Designing a Minibinder for Twitching Motility Protein PilT

The target is twitching motility protein PilT from Hyphomicrobiales, or possibly one domain of it: MNLLLDTHVAIWAISSPEMLSSKIKAILRDPANQTYVSTASIWEISIKFMVGRDKAMPFSGYEAIRHFTNAGSRILDITAEHAAATEKVVTAHADPFDRLLIAQAITEPLALVTRDRNVAAYSPTFITW

The starting binder has 74 residues: GPSNRELSESNDPEDREFRRKMRKAFKKYLRRRLKEVKKKYKKKGSKELEEEIEDIEEQLRILDEADEEDARQQ

Here is the predicted structure of the unmutated complex.
Amino acid sequence: MNLLLDTHVAIWAISSPEMLSSKIKAILRDPANQTYVSTASIWEISIKFMVGRDKAMPFSGYEAIRHFTNAGSRILDITAEHAAATEKVVTAHADPFDRLLIAQAITEPLALVTRDRNVAAYSPTFITW
Amino acid sequence: GPSNRELSESNDPEDREFRRKMRKAFKKYLRRRLKEVKKKYKKKGSKELEEEIEDIEEQLRILDEADEEDARQQ
Repeated sequence: MNLLLDTHVAIWAISSPEMLSSKIKAILRDPANQTYVSTASIWEISIKFMVGRDKAMPFSGYEAIRHFTNAGSRILDITAEHAAATEKVVTAHADPFDRLLIAQAITEPLALVTRDRNVAAYSPTFITW
Repeated sequence: GPSNRELSESNDPEDREFRRKMRKAFKKYLRRRLKEVKKKYKKKGSKELEEEIEDIEEQLRILDEADEEDARQQ
């Protein structure tokens, strides 16, 4: 399967694997699966790192690229089609980053992996726990 | 390669420090989220909000346990 990791799952995979269930760890470790991390997630990390508040990210967007690629993930660029596809995402509760991830997952397609059940409910192919 | 690598579980001091910093930052985020969700629950309680509170509390327990385990392995 081709998997799109949401920002939290991507970070947990490299920093806090205890946040992932045994089922999710098995899916991420399966060599038949290819993981992707969106440039939208890199952007979110970079913004949180730059803002410097109490919830600031402890590594930069540049370090995130290195960590995610070293872990075997491919970086998924945002295309014009991805940006336009956000208008198909009919959920008032998803923040802009989540909306874009859902749009990318529907367009490619990819199975989005997230702990947010509201996001996972958007498609039966999305994976949560 | 197309296959995913193993999740980071290295005992290297730099990797342990990275993981410790990430847990600290994420616990701070979760504590603030918990406070916000609990305020919404008191104003207009729902099963969805109750489940979100329980999920955040479970996440905090997992992170606390990971910090305790990390301390025991020094």

All structures and effects on binding here are computational judgments of a predicted interface, and none is measured.

The site consists mainly of target helices and loops. Binder helix 1 sets L7 against the target's A13, P17, K25 and R29, and pairs E9 with R29. Helix 2 lays F18 and M22 on a patch around the target's S15, P58 and F59, with F26 beside the target's W12. Helix 3 covers the target's E18 and M19 and pairs D55 with the target's R115. Swaps are always in the binder, and each trial starts from the best design so far.

Trial 1. Here is what S to R at position 3, K to H at 21 and R to Q at 32 do together: they lower predicted affinity. The variant has no reliable placement on the target. Before the swaps, S3 only grazes the target near P31, K21 grazes P58, and R32 has no steady partner, so these sparse contacts do not explain the loss.

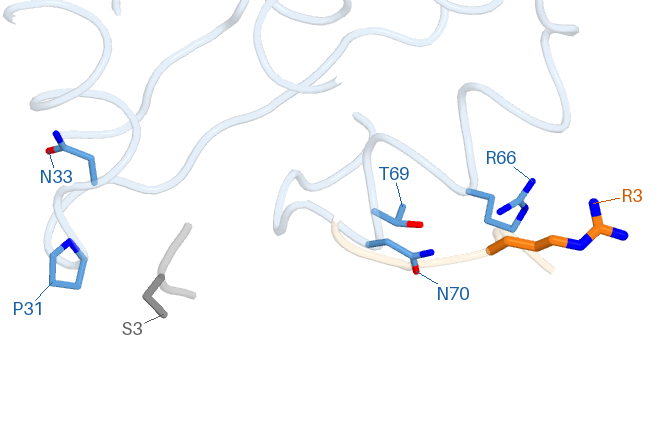
S to R at position 3, overlaid on the earlier pose near target P31, N33 and N70, with the old side chain gray, the new one orange and target residues blue. Dashes in these pictures mark polar contacts in a single prediction; only those that persist from model to model count as bonds in the text.

Trial 2. Relative to the starting design, G to F at position 1, N to S at 4 and R to N at 19 are predicted to disfavor complex formation. Positions 1 and 4 lie near the target's G72, while R19, in helix 2, rests on its S15. No dependable arrangement emerges for the variant, and no single swap can be blamed.

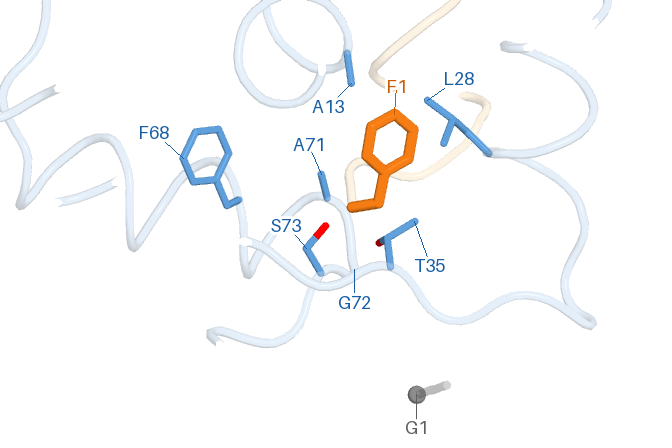
G to F at position 1, overlaid on the earlier pose near target A71, G72 and S73.

Trial 3. With F to G at position 18 and K to R at 21, predicted recognition of the target is poorer, and the binder's placement becomes uncertain. F18 lies against the target's I14, S15, F59 and H67. Glycine removes that ring and tends to weaken helices, making it a likelier cause than the conservative swap at 21.

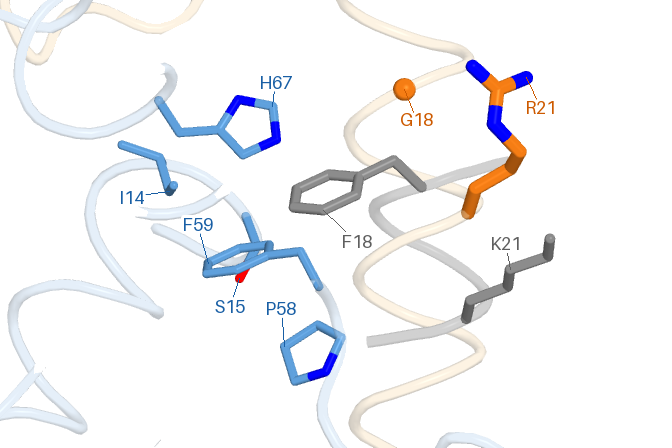
F to G at position 18 and K to R at 21, with target I14, S15, P58, F59 and H67.

Trial 4. Per the model, R to I at position 23, K to Y at 28 and L to E at 63 probably impair recognition. No convincing complex forms. The swaps remove a positive charge beside the target's D54 (K28) and another near its E18 (R23), and put an acid against its nonpolar M19 (position 63). Any of these could contribute.

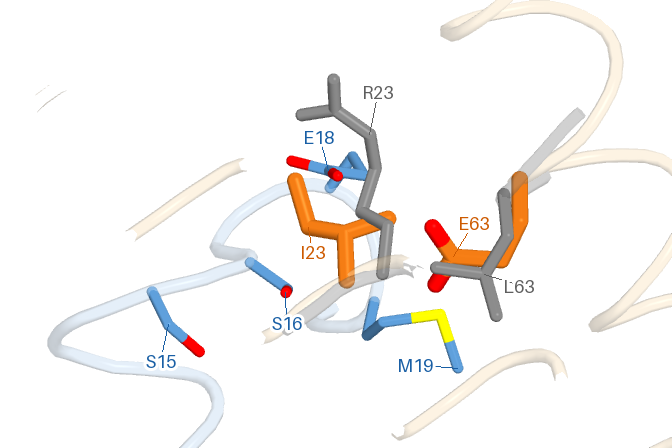
L to E at position 63 and R to I at 23, overlaid on the earlier pose near target S16, E18 and M19.

Trial 5. Swapping E to D at position 9, Y to D at 29 and L to H at 63 raises predicted affinity, and all three are carried forward. Position 9 loses its salt bridge to the target's R29, and position 29 leaves the target's H8, while H63 still covers M19. Elsewhere, binder K21 settles against P58 and binder R23 forms a salt bridge with E18. These gains may outweigh the losses.

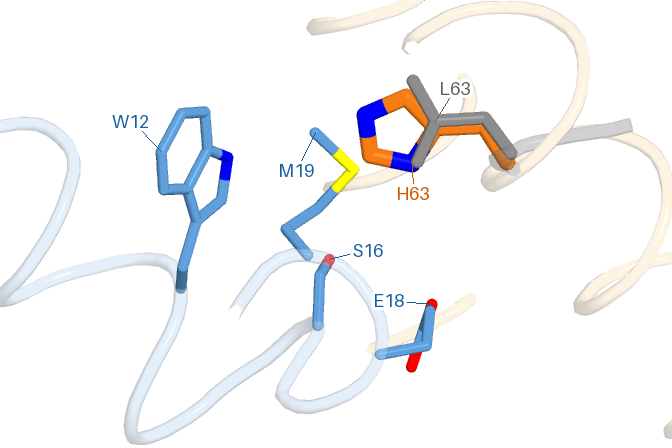
L to H at position 63, with target W12, S16, E18 and M19.

Trial 6. Against the new best design, L to S at position 7, K to E at 21 and R to H at 32 seem to disfavor the modelled complex strongly. The binder finds no clear seat. Serine is too small and polar to reproduce leucine's contacts with the target's A13, P17, K25 and R29, although reversing the charge at 21, next to the target's P58, may also matter.

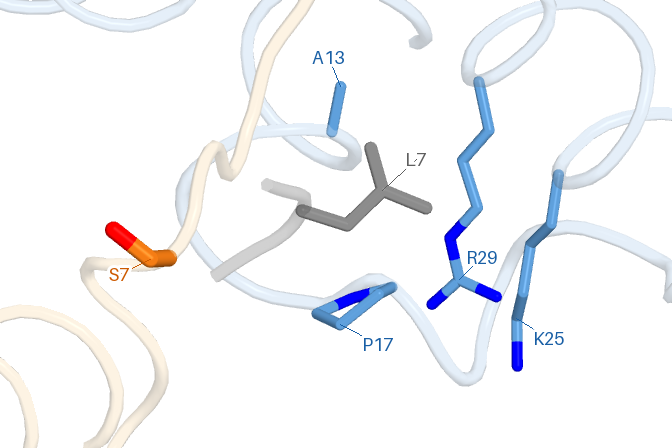
L to S at position 7, overlaid on the earlier pose near target A13, P17, K25 and R29.

Trial 7. In the variant with L to N at position 7, M to R at 22 and D to E at 55, predicted recognition is far poorer. Its docking is unresolved. Position 7 again turns polar, a long charged side chain replaces methionine at the target's P58 and F59, and the acid paired with its R115 lengthens. Their effects cannot be separated.

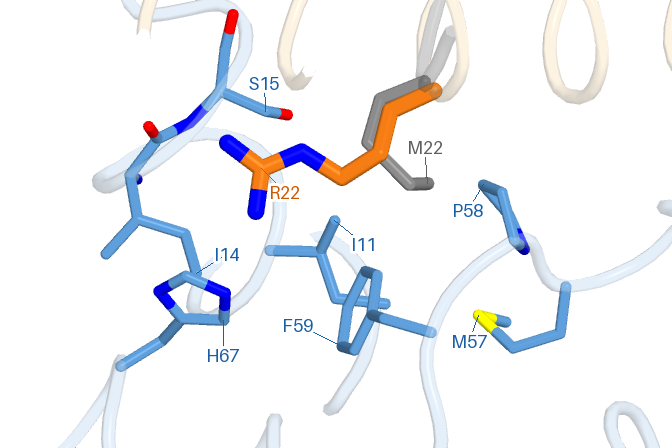
M to R at position 22, overlaid on the earlier pose near target S15, P58 and F59.

Trial 8. The model suggests that R to L at position 5, L to E at 7 and H to W at 63 severely impair recognition. No trustworthy pose remains. R5 only brushes the target's R29, so the likelier causes are the charge replacing leucine and the bulkier ring beside the target's M19.

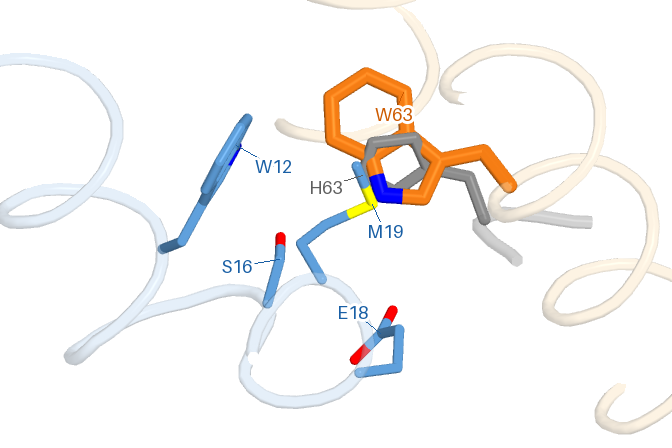
H to W at position 63, with target W12, S16, E18 and M19.

Trial 9. Here is what L to K at position 7 and R to Y at 19 do: they sharply lower predicted affinity. The variant cannot be placed with confidence. Lysine brings a positive charge toward the target's K25 and R29, which may repel it, while tyrosine puts a rigid ring where arginine met the target's S15.

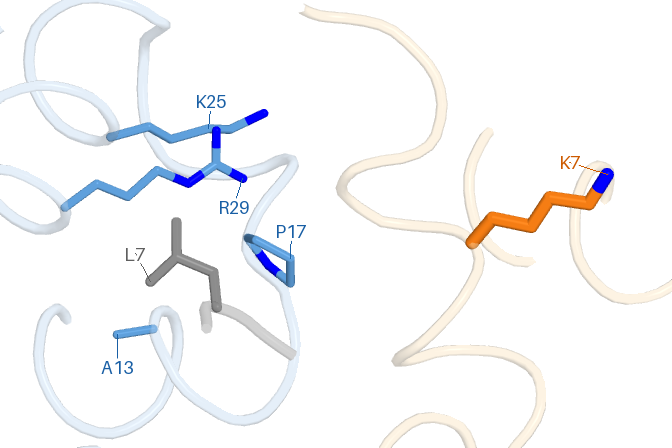
L to K at position 7, overlaid on the earlier pose near target A13, P17, K25 and R29.

Trial 10. Relative to the best design so far, R to N at position 19 and F to Q at 26 are predicted to favor complex formation, and both are kept. N19 still touches the target's S15. F26 lay against the target's H8, I11 and W12, whereas Q26 hydrogen-bonds to W12 and S16. Those bonds plausibly explain the gain, which comes despite the loss of the salt bridge from binder R23 to E18.

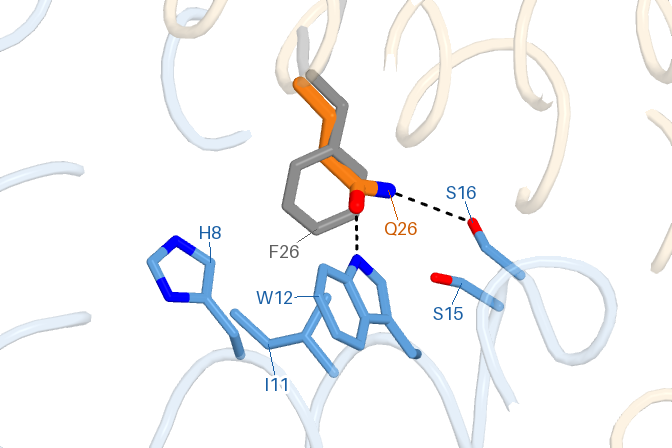
F to Q at position 26, with target H8, I11, W12, S15 and S16.

Trial 11. With L to E at position 7 alone, predicted recognition is poorer. Glutamate holds none of leucine's contacts, even with the target's basic K25 and R29 available. The binder shifts and its S8 leaves P17, and salt bridges gained by binder R23 and K28 do not compensate. This isolated swap suggests that position 7 supplies nonpolar contact that an acid cannot replace.

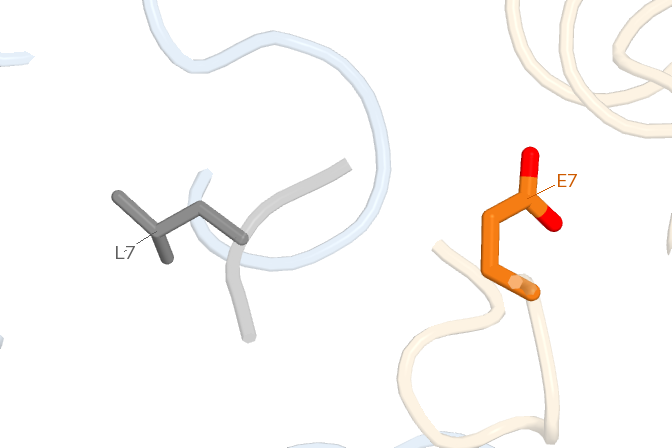
L to E at position 7, with the old binder overlaid on the new pose and no target residue near enough to draw.

Trial 12. Per the model, N to I at position 4, S to I at 8 and A to V at 25 probably enhance recognition, so all are carried forward. Where N4 barely reached the target, I4 nestles against A13, L28 and T35 and makes a backbone hydrogen bond with A71. Position 8 trades S15 and P17 for K25 and L28, and V25 keeps P58 but leaves A56. The pose shifts: binder L7 moves to I14, and binder D9 and K28 form salt bridges with R29 and D54. Better burial of the surface around the target's L28 is a plausible cause.

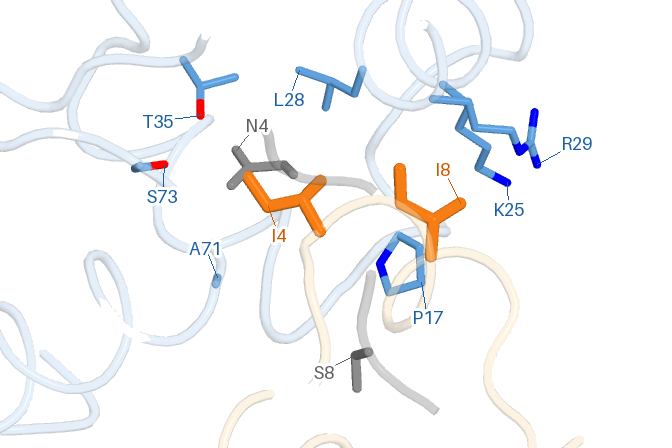
N to I at position 4 and S to I at 8, with target P17, K25, L28, R29, T35 and A71.

Trial 13. Swapping M to A at position 22 leaves predicted affinity about the same, and methionine stays. Alanine keeps the target's P58 but loses S15 and F59, while binder I4 and I8 pick up contacts with A71 and P17. Methionine's full reach therefore appears dispensable in this design.

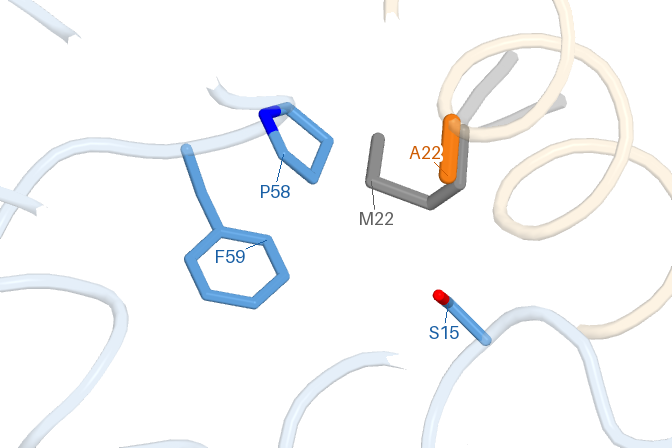
M to A at position 22, with target S15, P58 and F59.

Trial 14. M to Q at position 22, Q to T at 26 and Q to Y at 59 seem to disfavor the modelled complex strongly. No well-defined binding mode is found. Threonine may be too short to bond with the target's W12 and S16. A polar group near the target's F59, or a large ring against its M19, could add to the cost.

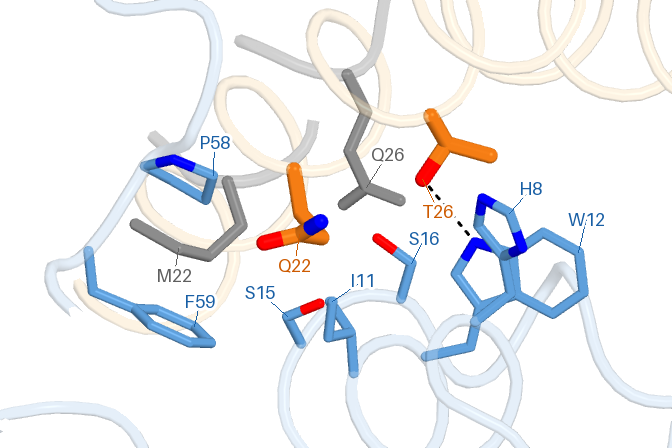
M to Q at position 22 and Q to T at 26, with target W12, S16, P58 and F59.

Trial 15. In the variant with N to R at position 19 and Q to M at 26, predicted recognition is far poorer. R19 keeps the target's S15 and adds P17, but M26 merely skims W12 and S16. Methionine resembles glutamine in length yet lacks its amide, so the lost hydrogen bonds are the likely explanation.

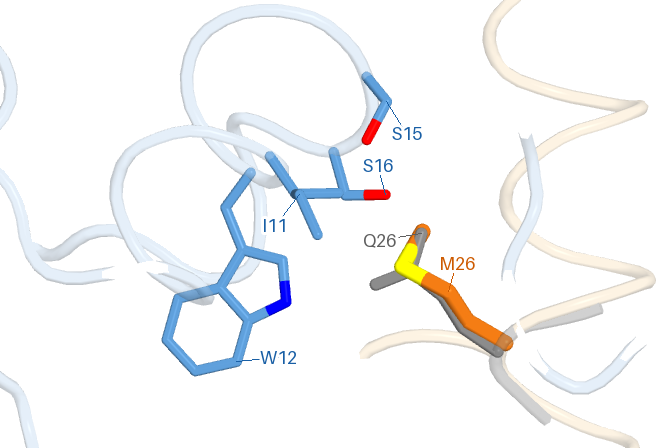
Q to M at position 26, with target I11, W12, S15 and S16.

Trial 16. By the model's account, G to I at position 1, R to Q at 5 and F to V at 18 greatly impair recognition. I1 gains contact with the target's N70. Q5 still touches the target's R29 but loses arginine's hydrogen bond to its backbone, and V18 no longer reaches S15, F59 or H67. As in trial 3, losing the ring at 18 is a leading suspect.

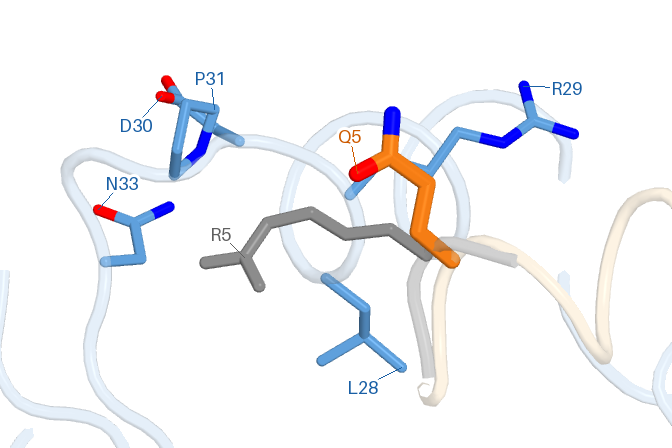
R to Q at position 5, with target L28, R29, D30, P31 and N33.

Trial 17. Here is what I to V at position 8 and Q to L at 26 do: they sharply lower predicted affinity. The shorter V8 touches the target's P17 instead of K25 and L28, and L26 trades its predecessor's hydrogen bonds for contact with I11. Binder M22 gains I11 and M57, but binder I4 loses T35 and binder K28 loses D54. Extra nonpolar contact around I11 apparently does not offset these losses.

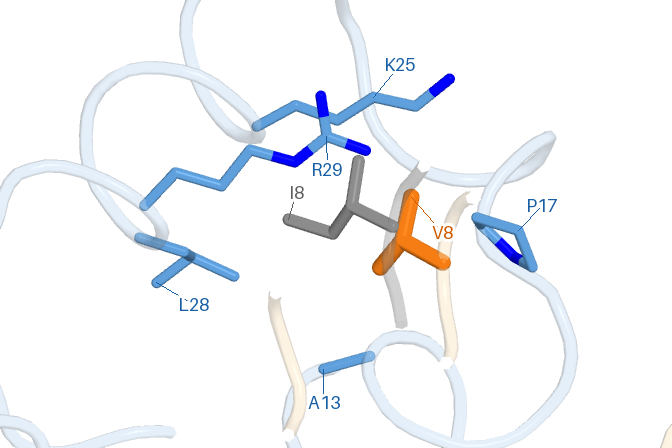
I to V at position 8, with target A13, P17, K25, L28 and R29.

Trial 18. Relative to the best design so far, P to K at position 2 is predicted to favor complex formation, and it is kept. Both residues, in the binder's N-terminal loop, only brush the target's N70 and A71, so the contacts do not explain the gain.

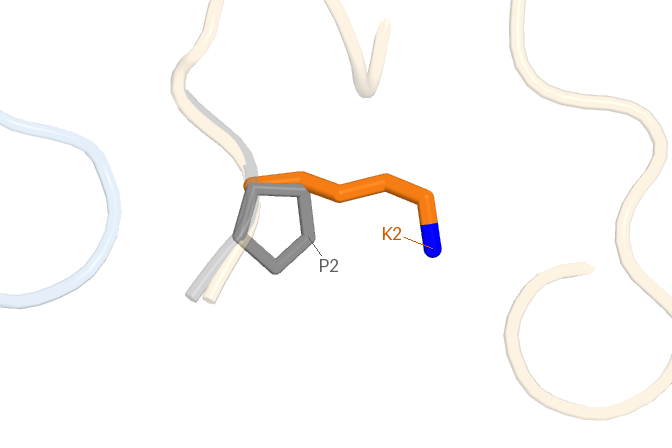
P to K at position 2, with no target residue near enough to draw.

The best design overall combines the swaps of trials 5, 10, 12 and 18, and is predicted to bind far better than the start, with a confidently modelled interface: GKSIRELIDSNDPEDREFNRKMRKVQKKDLRRRLKEVKKKYKKKGSKELEEEIEDIEEQLRIHDEADEEDARQQ

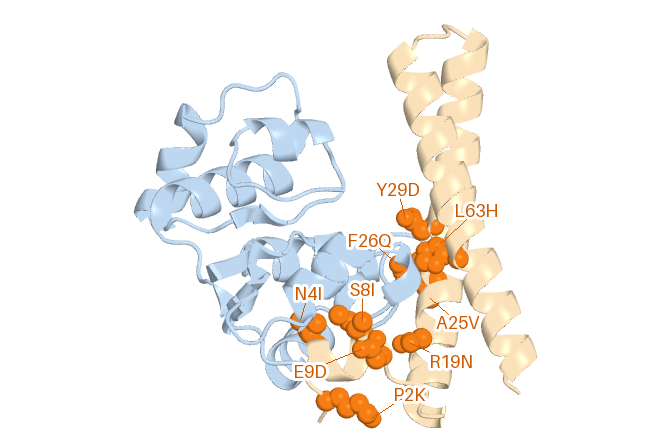
The final complex, with the target pale blue, the binder pale orange and side chains that differ from the start as orange spheres.

The predictions favor a nonpolar face on binder helix 1, with I4 and I8 around the target's L28 and L7 against its I14. In helix 2 they favor an aromatic ring at 18, beside the target's F59 and H67, and glutamine at 26, bonding to its W12 and S16. Position 22 accepts methionine or alanine against P58. In helix 3, binder Q59, I62 and H63 cover the target's M19. Binder D9, K28 and D55 pair with the target's R29, D54 and R115, though none of these salt bridges is tested alone. Lysine is preferred to proline at 2, for reasons that remain unclear.

The predictions argue against polar or charged residues at 7, small residues at 18, and nonpolar or shorter replacements for Q26. Of these warnings, only glutamate at 7 rests on a single swap, and the others are inferred from swaps made in combination.